# A nanobody against the sulfur carrier protein CysO

The target is the sulfur carrier protein CysO from Planctomycetia, and the binder is a 114-residue nanobody. Every structure and binding effect here comes from prediction, not measurement.

Target sequence: MNLVIPTALRKHCDGRKQIELTASTVGDALEGIAKDYPELHAALIGPDGDVASHINLFVNDQNVRDLSGLQTVAGERDELLIVSALAGG

Starting nanobody: QVQLQESGGGLVQAGGSLRLSCAASGSISDIITMGWYRQAPGKQREFVAISHFDRLVYAGSVKGRFTISRDNAKNTVYLQMNSLEPEDTAVYYCNVETDEGDYWGQGTQVTVSA

A model of the two together, with the target as the first chain:
């Protein structure tokens, strides 16, 4: 599964544009970044353990909030697109 | 260096339509995303629609009413805005992400009157 990072968040992952992760769900993929990129993880996951309210995650062209949220199944060939609902600044 | 040229904004009555255009020029080797954000008075700039290569994604509030498209030969992104509502009133900004950087247009005003 390939995590696509918007420019505003690349400061949290050494400037990476993409991070490859091995996981079966969106939630497991995002937990997989917490060790190496804790600030990126904190930007994506709110204090309740769900996707932060201003973050949209798309598996292909579908928002995970319209699917099973963090339990949404995603495979090795899927891309998880991160879009902030609010631009920084 | 990438330069963006936006057009198509204006005043329209509720229920009407507008089409925004944004042409990117300059040192454009690899465009990753092209898209639109908007900022209403007193609010933060918010996501409207983006094209990540050929993947199209929309904010929930505009899905079904707005259509993003791009002409890769002209490095131009469009936003067709239908069934406009007063709540769509904002300055609309073009955004382009390349391998080299993140670029923003100057903004174009869209005003939807009741």
């Amino acid at each position: 599964m390939n995590l696509v990072i918007p420019t505003a968040l690349r400061k949290h992952c050494d400037g990476r544009k993409q991070i490859e992760l091995t996981a079966s769900t969106v939630g497991d993929a995002l937990e997989g970044i917490a060790k190496d990129y804790p600030e990126l993880h904190a930007a994506l996951i709110g204090p309740d353990g769900d996707v932060a309210s201003h973050i949209n995650l798309f598996v292909n062209d579908q928002n995970v909030r319209d699917l099973s949220g963090l339990q949404t199944v995603a495979g090795e060939r899927d891309e998880l697109l991160i879009v902030s609902a609010l631009a920084g600044g | 260096q990438v330069q963006l040229q936006e057009s198509g904004g204006g005043l329209v009555q509720a229920g009407g339509s507008l089409r925004l255009s944004c042409a990117a020029s300059g040192s454009i080797s690899d465009i990753i995303t092209m898209g639109w954000y908007r900022q209403a008075p007193g609010k933060q700039r918010e996501f409207v629609a983006i094209s990540h290569f050929d993947r199209l994604v929309y904010a929930g509030s505009v899905k079904g009413r707005f259509t993003i498209s791009r002409d890769n030969a002209k490095n131009t992104v469009y936003l067709q805005m239908n069934s406009l509502e007063p709540e769509d009133t904002a300055v609309y900004y073009c955004n382009v992400e390349t391998d080299e950087g993140d670029y923003w247009g100057q903004g174009t005003q869209v005003t939807v009157s009741a």

Numbering is sequential along each chain and follows no antibody scheme.

The starting design meets the target in three places. Framework residues Tyr37, Gln44, Arg45 and Phe47 cover the target's C-terminal stretch, from Val83 to Ala87. In CDR2, His52 and Val57 rest on a hydrophobic patch formed by target Val4, Phe58 and Leu81, while Arg55 pairs with target Glu79. In CDR3, Glu97, Asp99 and Asp102 face target Thr7, Arg10 and Lys17. This is the first working design, and each new design is built on and compared with the working design of the moment.

## CDR3 at Thr7 and CDR2 at Phe58

Glu97→Asp shortens a CDR3 acid that hydrogen-bonds to target Thr7 and forms a salt bridge with Arg10. With this mutation, the modelled complex seems about as tightly bound. Asp97 keeps both interactions and adds a hydrogen bond to the Thr7 backbone, so either length of acid appears to fit. The working design stays as it is.

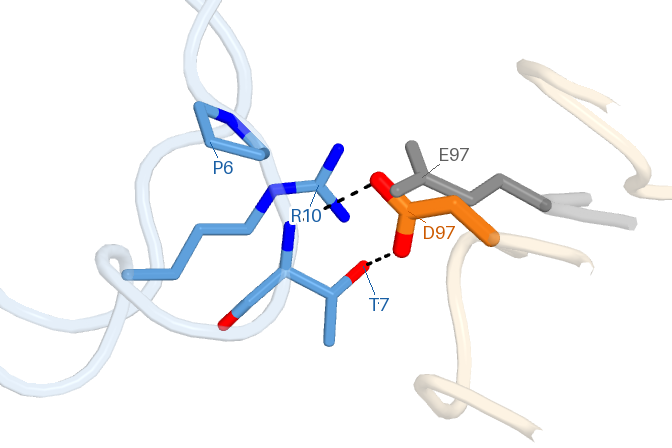
Glu97→Asp beside target Pro6, Thr7 and Arg10, with the old side chain gray, the new one orange and target residues blue. The close-ups each come from a single predicted structure, whose polar contacts are dashed; the text follows the consensus of the predictions, so the two can differ.

Val57→Arg replaces a small CDR2 side chain lying against target Phe58 and Leu81. For this variant, the predicted affinity improves. Arg57 still leans on Phe58, but also hydrogen-bonds to the backbone of target Asn60 and forms a salt bridge with Asp61. Its long stem and charged tip probably suit a hydrophobic patch with an acidic rim. Arg57 enters the working design.

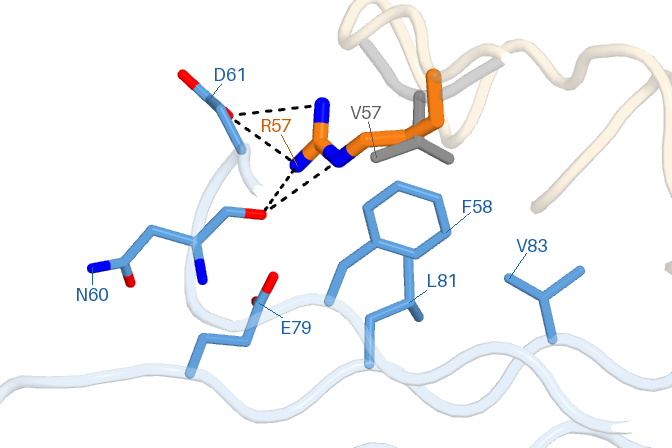
Val57→Arg among target Phe58, Asn60, Asp61 and Leu81.

Arg57→Gly removes the side chain that reaches target Phe58, Asn60 and Asp61. This mutation is expected to lower affinity. Glycine only grazes Phe58, and the loss of both packing and polar bonds is the likely cost. Arg57 stays.

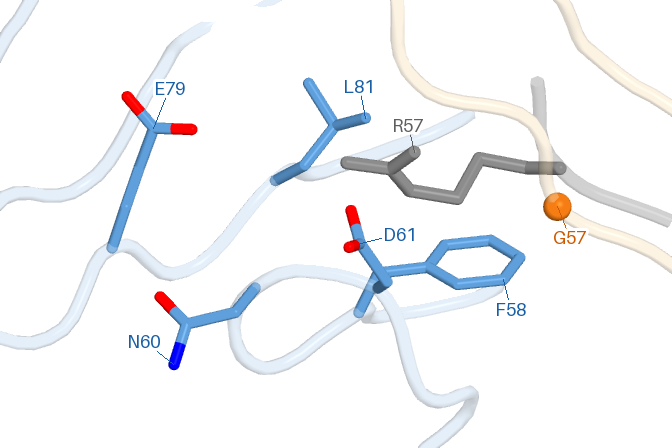
Arg57→Gly near target Phe58, Asn60 and Asp61.

Tyr58→Gln and Glu97→Tyr come together. Binder Tyr58 only brushes target Phe58, whereas Glu97 sits against target Pro6 and Thr7 and hydrogen-bonds to Thr7's side chain and backbone. The likely effect is that binding gets much weaker. The model cannot place this binder reliably, so there are no new contacts to read. An aromatic ring may fit poorly where the carboxylate was, but either mutation could be responsible, and neither is kept.

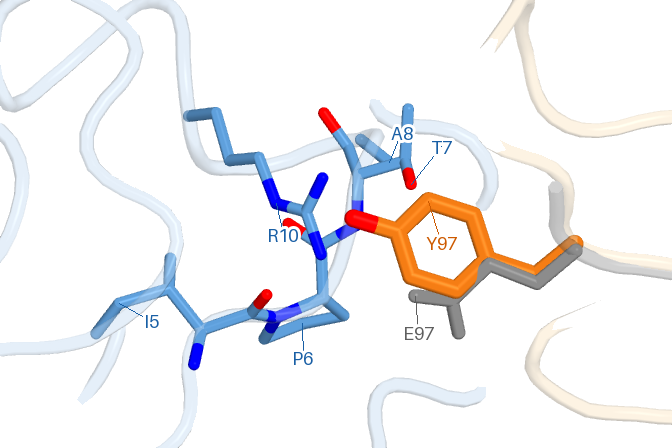
Glu97→Tyr laid onto the earlier design's pose, beside target Pro6, Thr7 and Arg10.

Arg57→Lys puts a different base where arginine contacts target Phe58, Asn60 and Asp61. Given this mutation, the model would expect binding that is essentially unaltered. Lys57 reproduces the packing, the hydrogen bond and the salt bridge, and also touches target Leu81. Length and positive charge seem to matter more than the particular end group. The working design retains arginine.

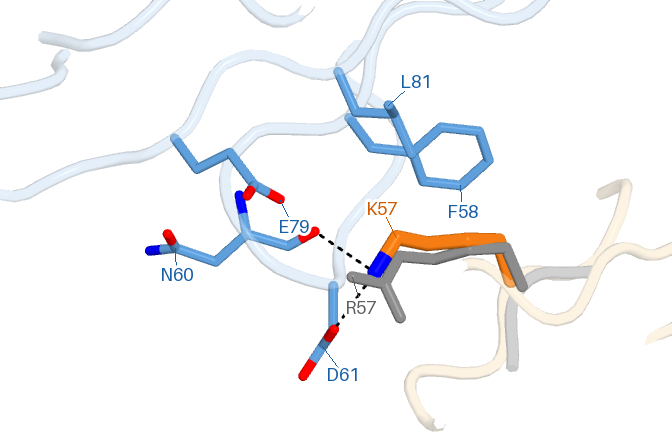
Arg57→Lys among target Phe58, Asn60, Asp61 and Leu81.

## CDR3 along the basic patch, and the CDR2 backbone

Asp99→His changes a CDR3 acid that forms salt bridges with target Arg10 and Lys17. Due to this mutation, the predicted interaction is undermined. His99 rests against Lys17 but makes neither bridge, which suggests that these two basic residues need a negative partner. Asp99 stays.

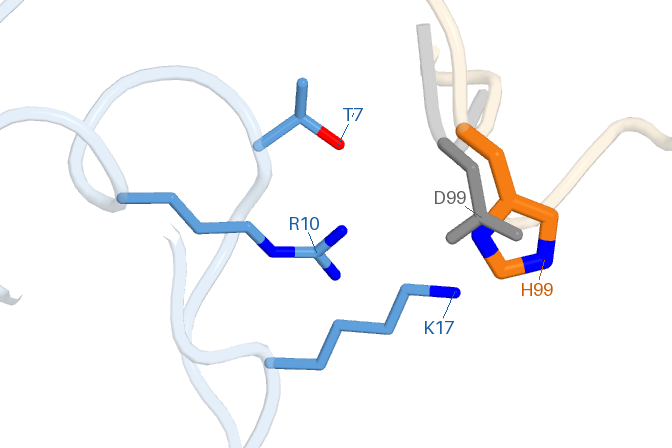
Asp99→His facing target Arg10 and Lys17.

Glu97→Val, made alone, replaces the acid that lies along target Pro6 and hydrogen-bonds to Thr7. With valine here, the modelled complex seems far more loosely bound. No dependable binding arrangement emerges. Valine's side chain cannot accept hydrogen bonds as glutamate and aspartate do, so the grip on Thr7 is probably important. The mutation is dropped.

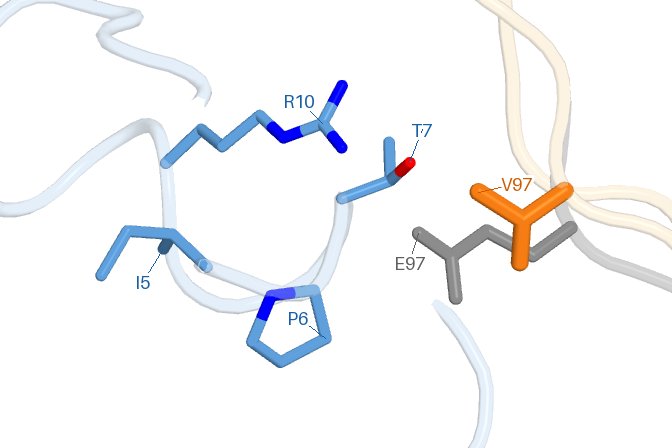
Glu97→Val near target Pro6, Thr7 and Arg10.

Leu56→Pro alters a CDR2 residue with no consistent target contact. For this variant, the computed affinity improves. Pro56 makes no lasting contact either, and binder Trp104 loses its contact with target Ala85, so the contacts do not explain the gain. Proline may restrain the backbone between binder Arg55 and Arg57. Pro56 joins the working design.

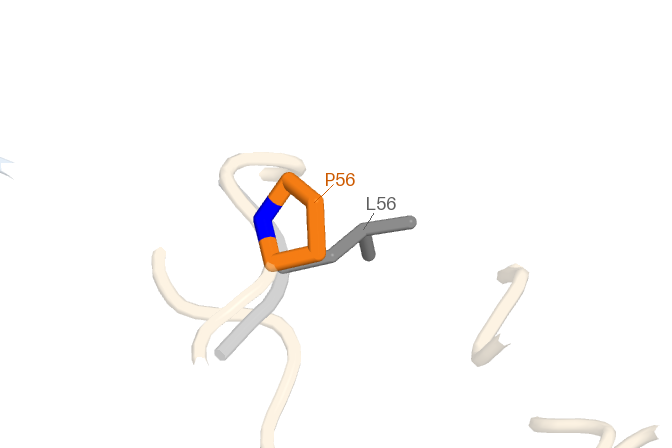
Leu56→Pro, with no target residue close enough to be drawn.

Asp102→Gly removes a CDR3 side chain that only skims target Ala8, Ala87 and Gly88. This mutation is expected to lower affinity sharply. Gly102 just grazes target Thr7, and the changes spread: binder Glu97 no longer nestles against target Pro6 and Thr7, and binder Thr98 loses its backbone hydrogen bond to Thr7. Glycine may loosen the loop that presents these residues. Asp102 stays.

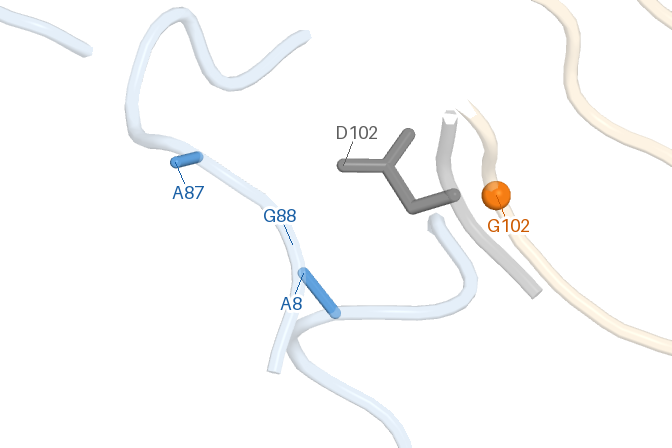
Asp102→Gly near target Ala8, Ala87 and Gly88.

## CDR2 at the acidic rim, and neighboring positions

Arg57→Val restores the starting residue. In the current working design, Arg57 lies across target Phe58 and Leu81, hydrogen-bonds to the Asn60 backbone and bridges both Asp61 and Glu79. The likely effect of the reversal is that binding gets much weaker. Val57 keeps the packing but none of the polar bonds, and binder Arg55 also loses its bridge to Asp61. Hydrophobic contact alone appears insufficient, and Arg57 remains.

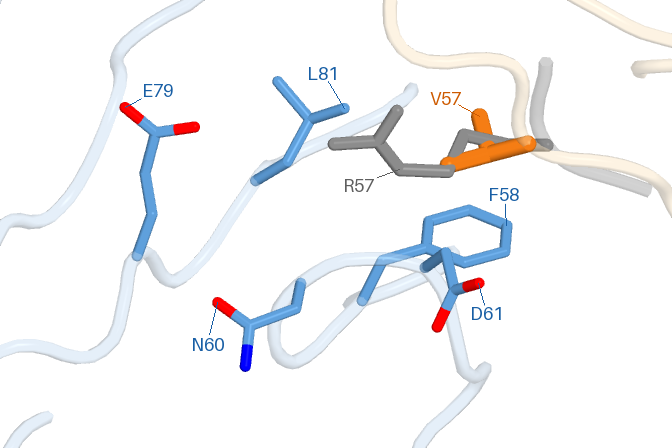
Arg57→Val among target Phe58, Asn60, Asp61, Glu79 and Leu81.

Arg55→Asp is paired with Tyr58→Leu. Binder Arg55 forms a salt bridge with target Asp61, while Tyr58 lightly touches target Phe58 and Asn63. Given both mutations, the model would expect binding that is diminished. Asp55 finds no stable partner, and Leu58 only brushes Phe58. Placing an acid beside an acidic rim is a plausible cause, though its effect cannot be separated from that of Leu58. Neither is kept.

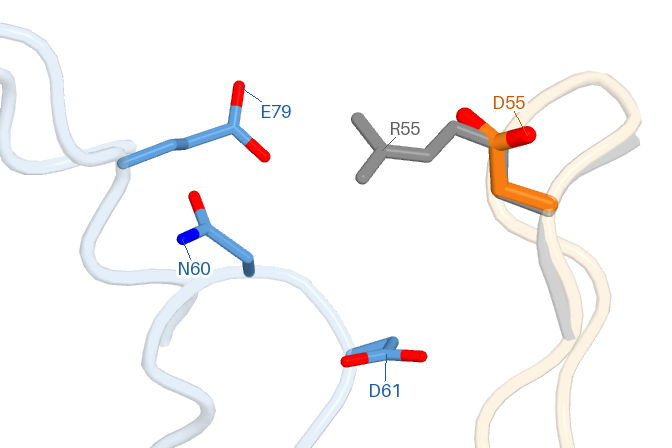
Arg55→Asp near target Asn60, Asp61 and Glu79.

Ile32→Leu in CDR1 is paired with Tyr58→Asn. Both old residues are peripheral, with Ile32 grazing target Thr7 and Arg10, and Tyr58 grazing target Phe58 and Asn63. Due to this pair, the predicted interaction is severely undermined. Leu32 still skims Arg10, and Asn58 keeps the same faint contacts as tyrosine, so the contacts leave the loss unexplained. Either original residue might support the binder's own loop shape. The working design is unchanged.

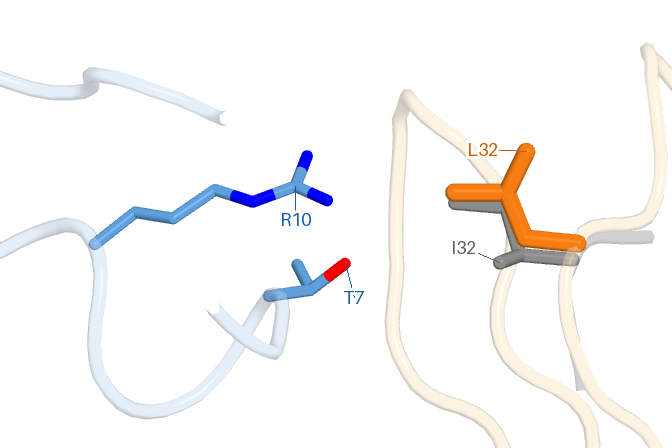
Ile32→Leu near target Thr7 and Arg10.

## The CDR2 and CDR3 sides of the interface

Ala59→Val comes with Glu97→Asp. Binder Ala59 has no regular target contact, while Glu97 touches target Pro6 and hydrogen-bonds to Thr7. With the two mutations, the modelled complex seems more tightly bound. Val59 just reaches target Asn63, and Asp97 keeps the bonds to Thr7's side chain and backbone. Asp97 alone made little difference earlier, but in another background, so the gain cannot be assigned to either mutation. Both enter the working design.

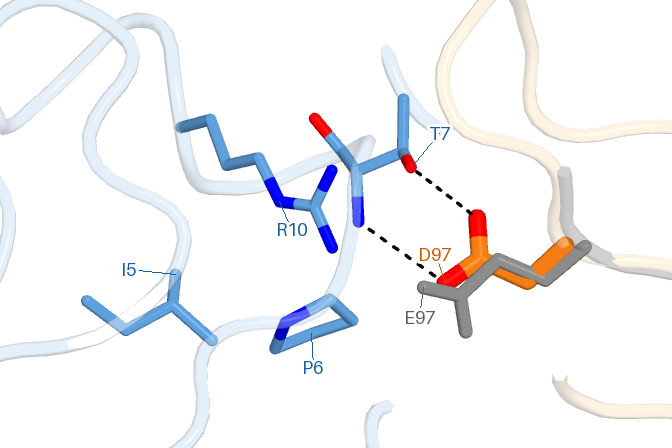
Glu97→Asp beside target Pro6, Thr7 and Arg10.

Asp99→Val and Asp102→Gly remove two CDR3 acids. Asp99 bridges target Arg10 and Lys17, and Asp102 now rests against target Ala8 and hydrogen-bonds to the Gly88 backbone. For this variant, the predicted affinity declines steeply. Val99 only brushes the two basic residues, and Gly102 only brushes target Thr7. The lost bridges probably hurt, but Gly102 alone already caused a large drop, so valine's share is unknown. Both aspartates stay.

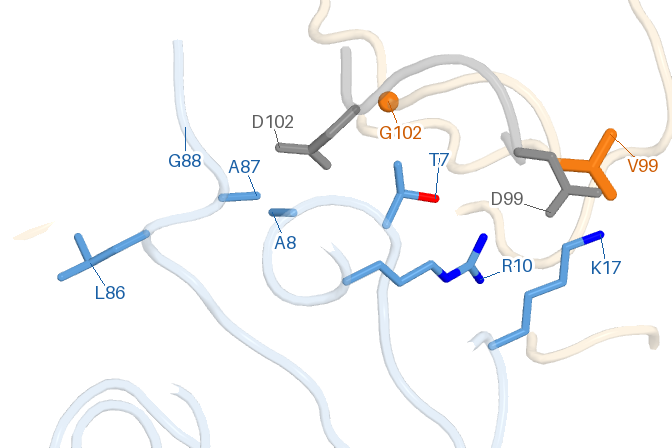
Asp99→Val and Asp102→Gly near target Ala8, Arg10, Lys17 and Gly88.

Arg57→Asn puts a short, neutral polar residue in place of the arginine spanning target Phe58, Leu81, Asn60, Asp61 and Glu79. This mutation is expected to lower affinity greatly. Asn57 touches Phe58 and hydrogen-bonds to the Asp61 backbone, but both salt bridges disappear, and binder Tyr37 and Phe47 lose contact with target Val83. Polarity apparently cannot substitute for reach and positive charge. Arg57 is retained.

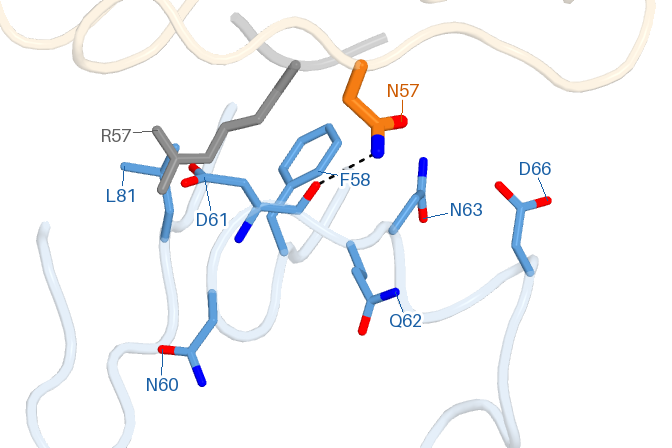
Arg57→Asn near target Phe58, Asn60, Asp61 and Leu81.

His52→Arg changes a CDR2 residue lying against target Leu81. The likely effect is that binding gets stronger. Arg52 rests on the same leucine and gains no salt bridge, so the contacts offer no clear reason. Extra positive charge on the loop facing the acidic rim might help. Arg52 is carried forward.

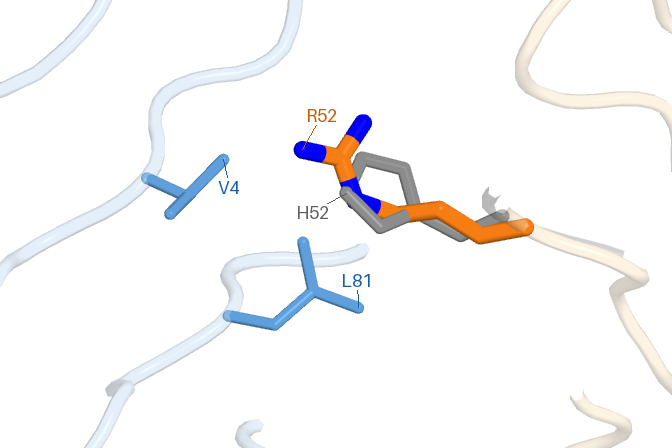
His52→Arg beside target Val4 and Leu81.

## What the target wants

The best design overall carries His52→Arg, Leu56→Pro, Val57→Arg, Ala59→Val and Glu97→Asp. It is predicted to bind far better than the starting design, and its interface is modelled with confidence.

Final nanobody: QVQLQESGGGLVQAGGSLRLSCAASGSISDIITMGWYRQAPGKQREFVAISRFDRPRYVGSVKGRFTISRDNAKNTVYLQMNSLEPEDTAVYYCNVDTDEGDYWGQGTQVTVSA

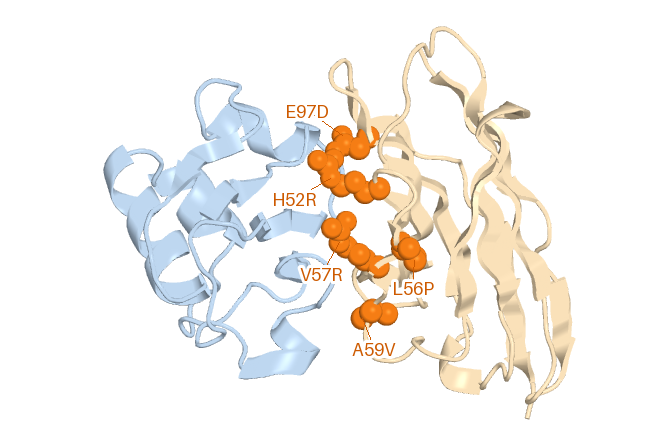
The whole final complex, with the target pale blue, the binder pale orange and the side chains that differ from the start as orange spheres.

The predictions favor a basic CDR2 and an acidic CDR3 on either side of a hydrophobic center. In that center, binder Tyr37, Phe47, Ile50 and Trp104 together cover target Phe58, Val83, Ala85 and Ala87, although these binder positions were not varied.

In CDR2, position 57 needs a long, positive side chain, arginine or lysine, that can cross target Phe58 and reach Asn60 and Asp61. Glycine, valine and asparagine all fall short. Arginine at 52 and proline at 56 are also favored, for less certain reasons, and Arg55 supplies another salt bridge to the acidic rim.

In CDR3, the predictions favor aspartate or glutamate at 97 to hydrogen-bond with target Thr7, and aspartate at 99 to pair with Arg10 and Lys17. They argue against removing these acids, and against glycine at 102, even where Asp102's own contacts look faint. Replacing binder Tyr58 also calls for caution, since every design that does so fares worse, though always alongside a second mutation.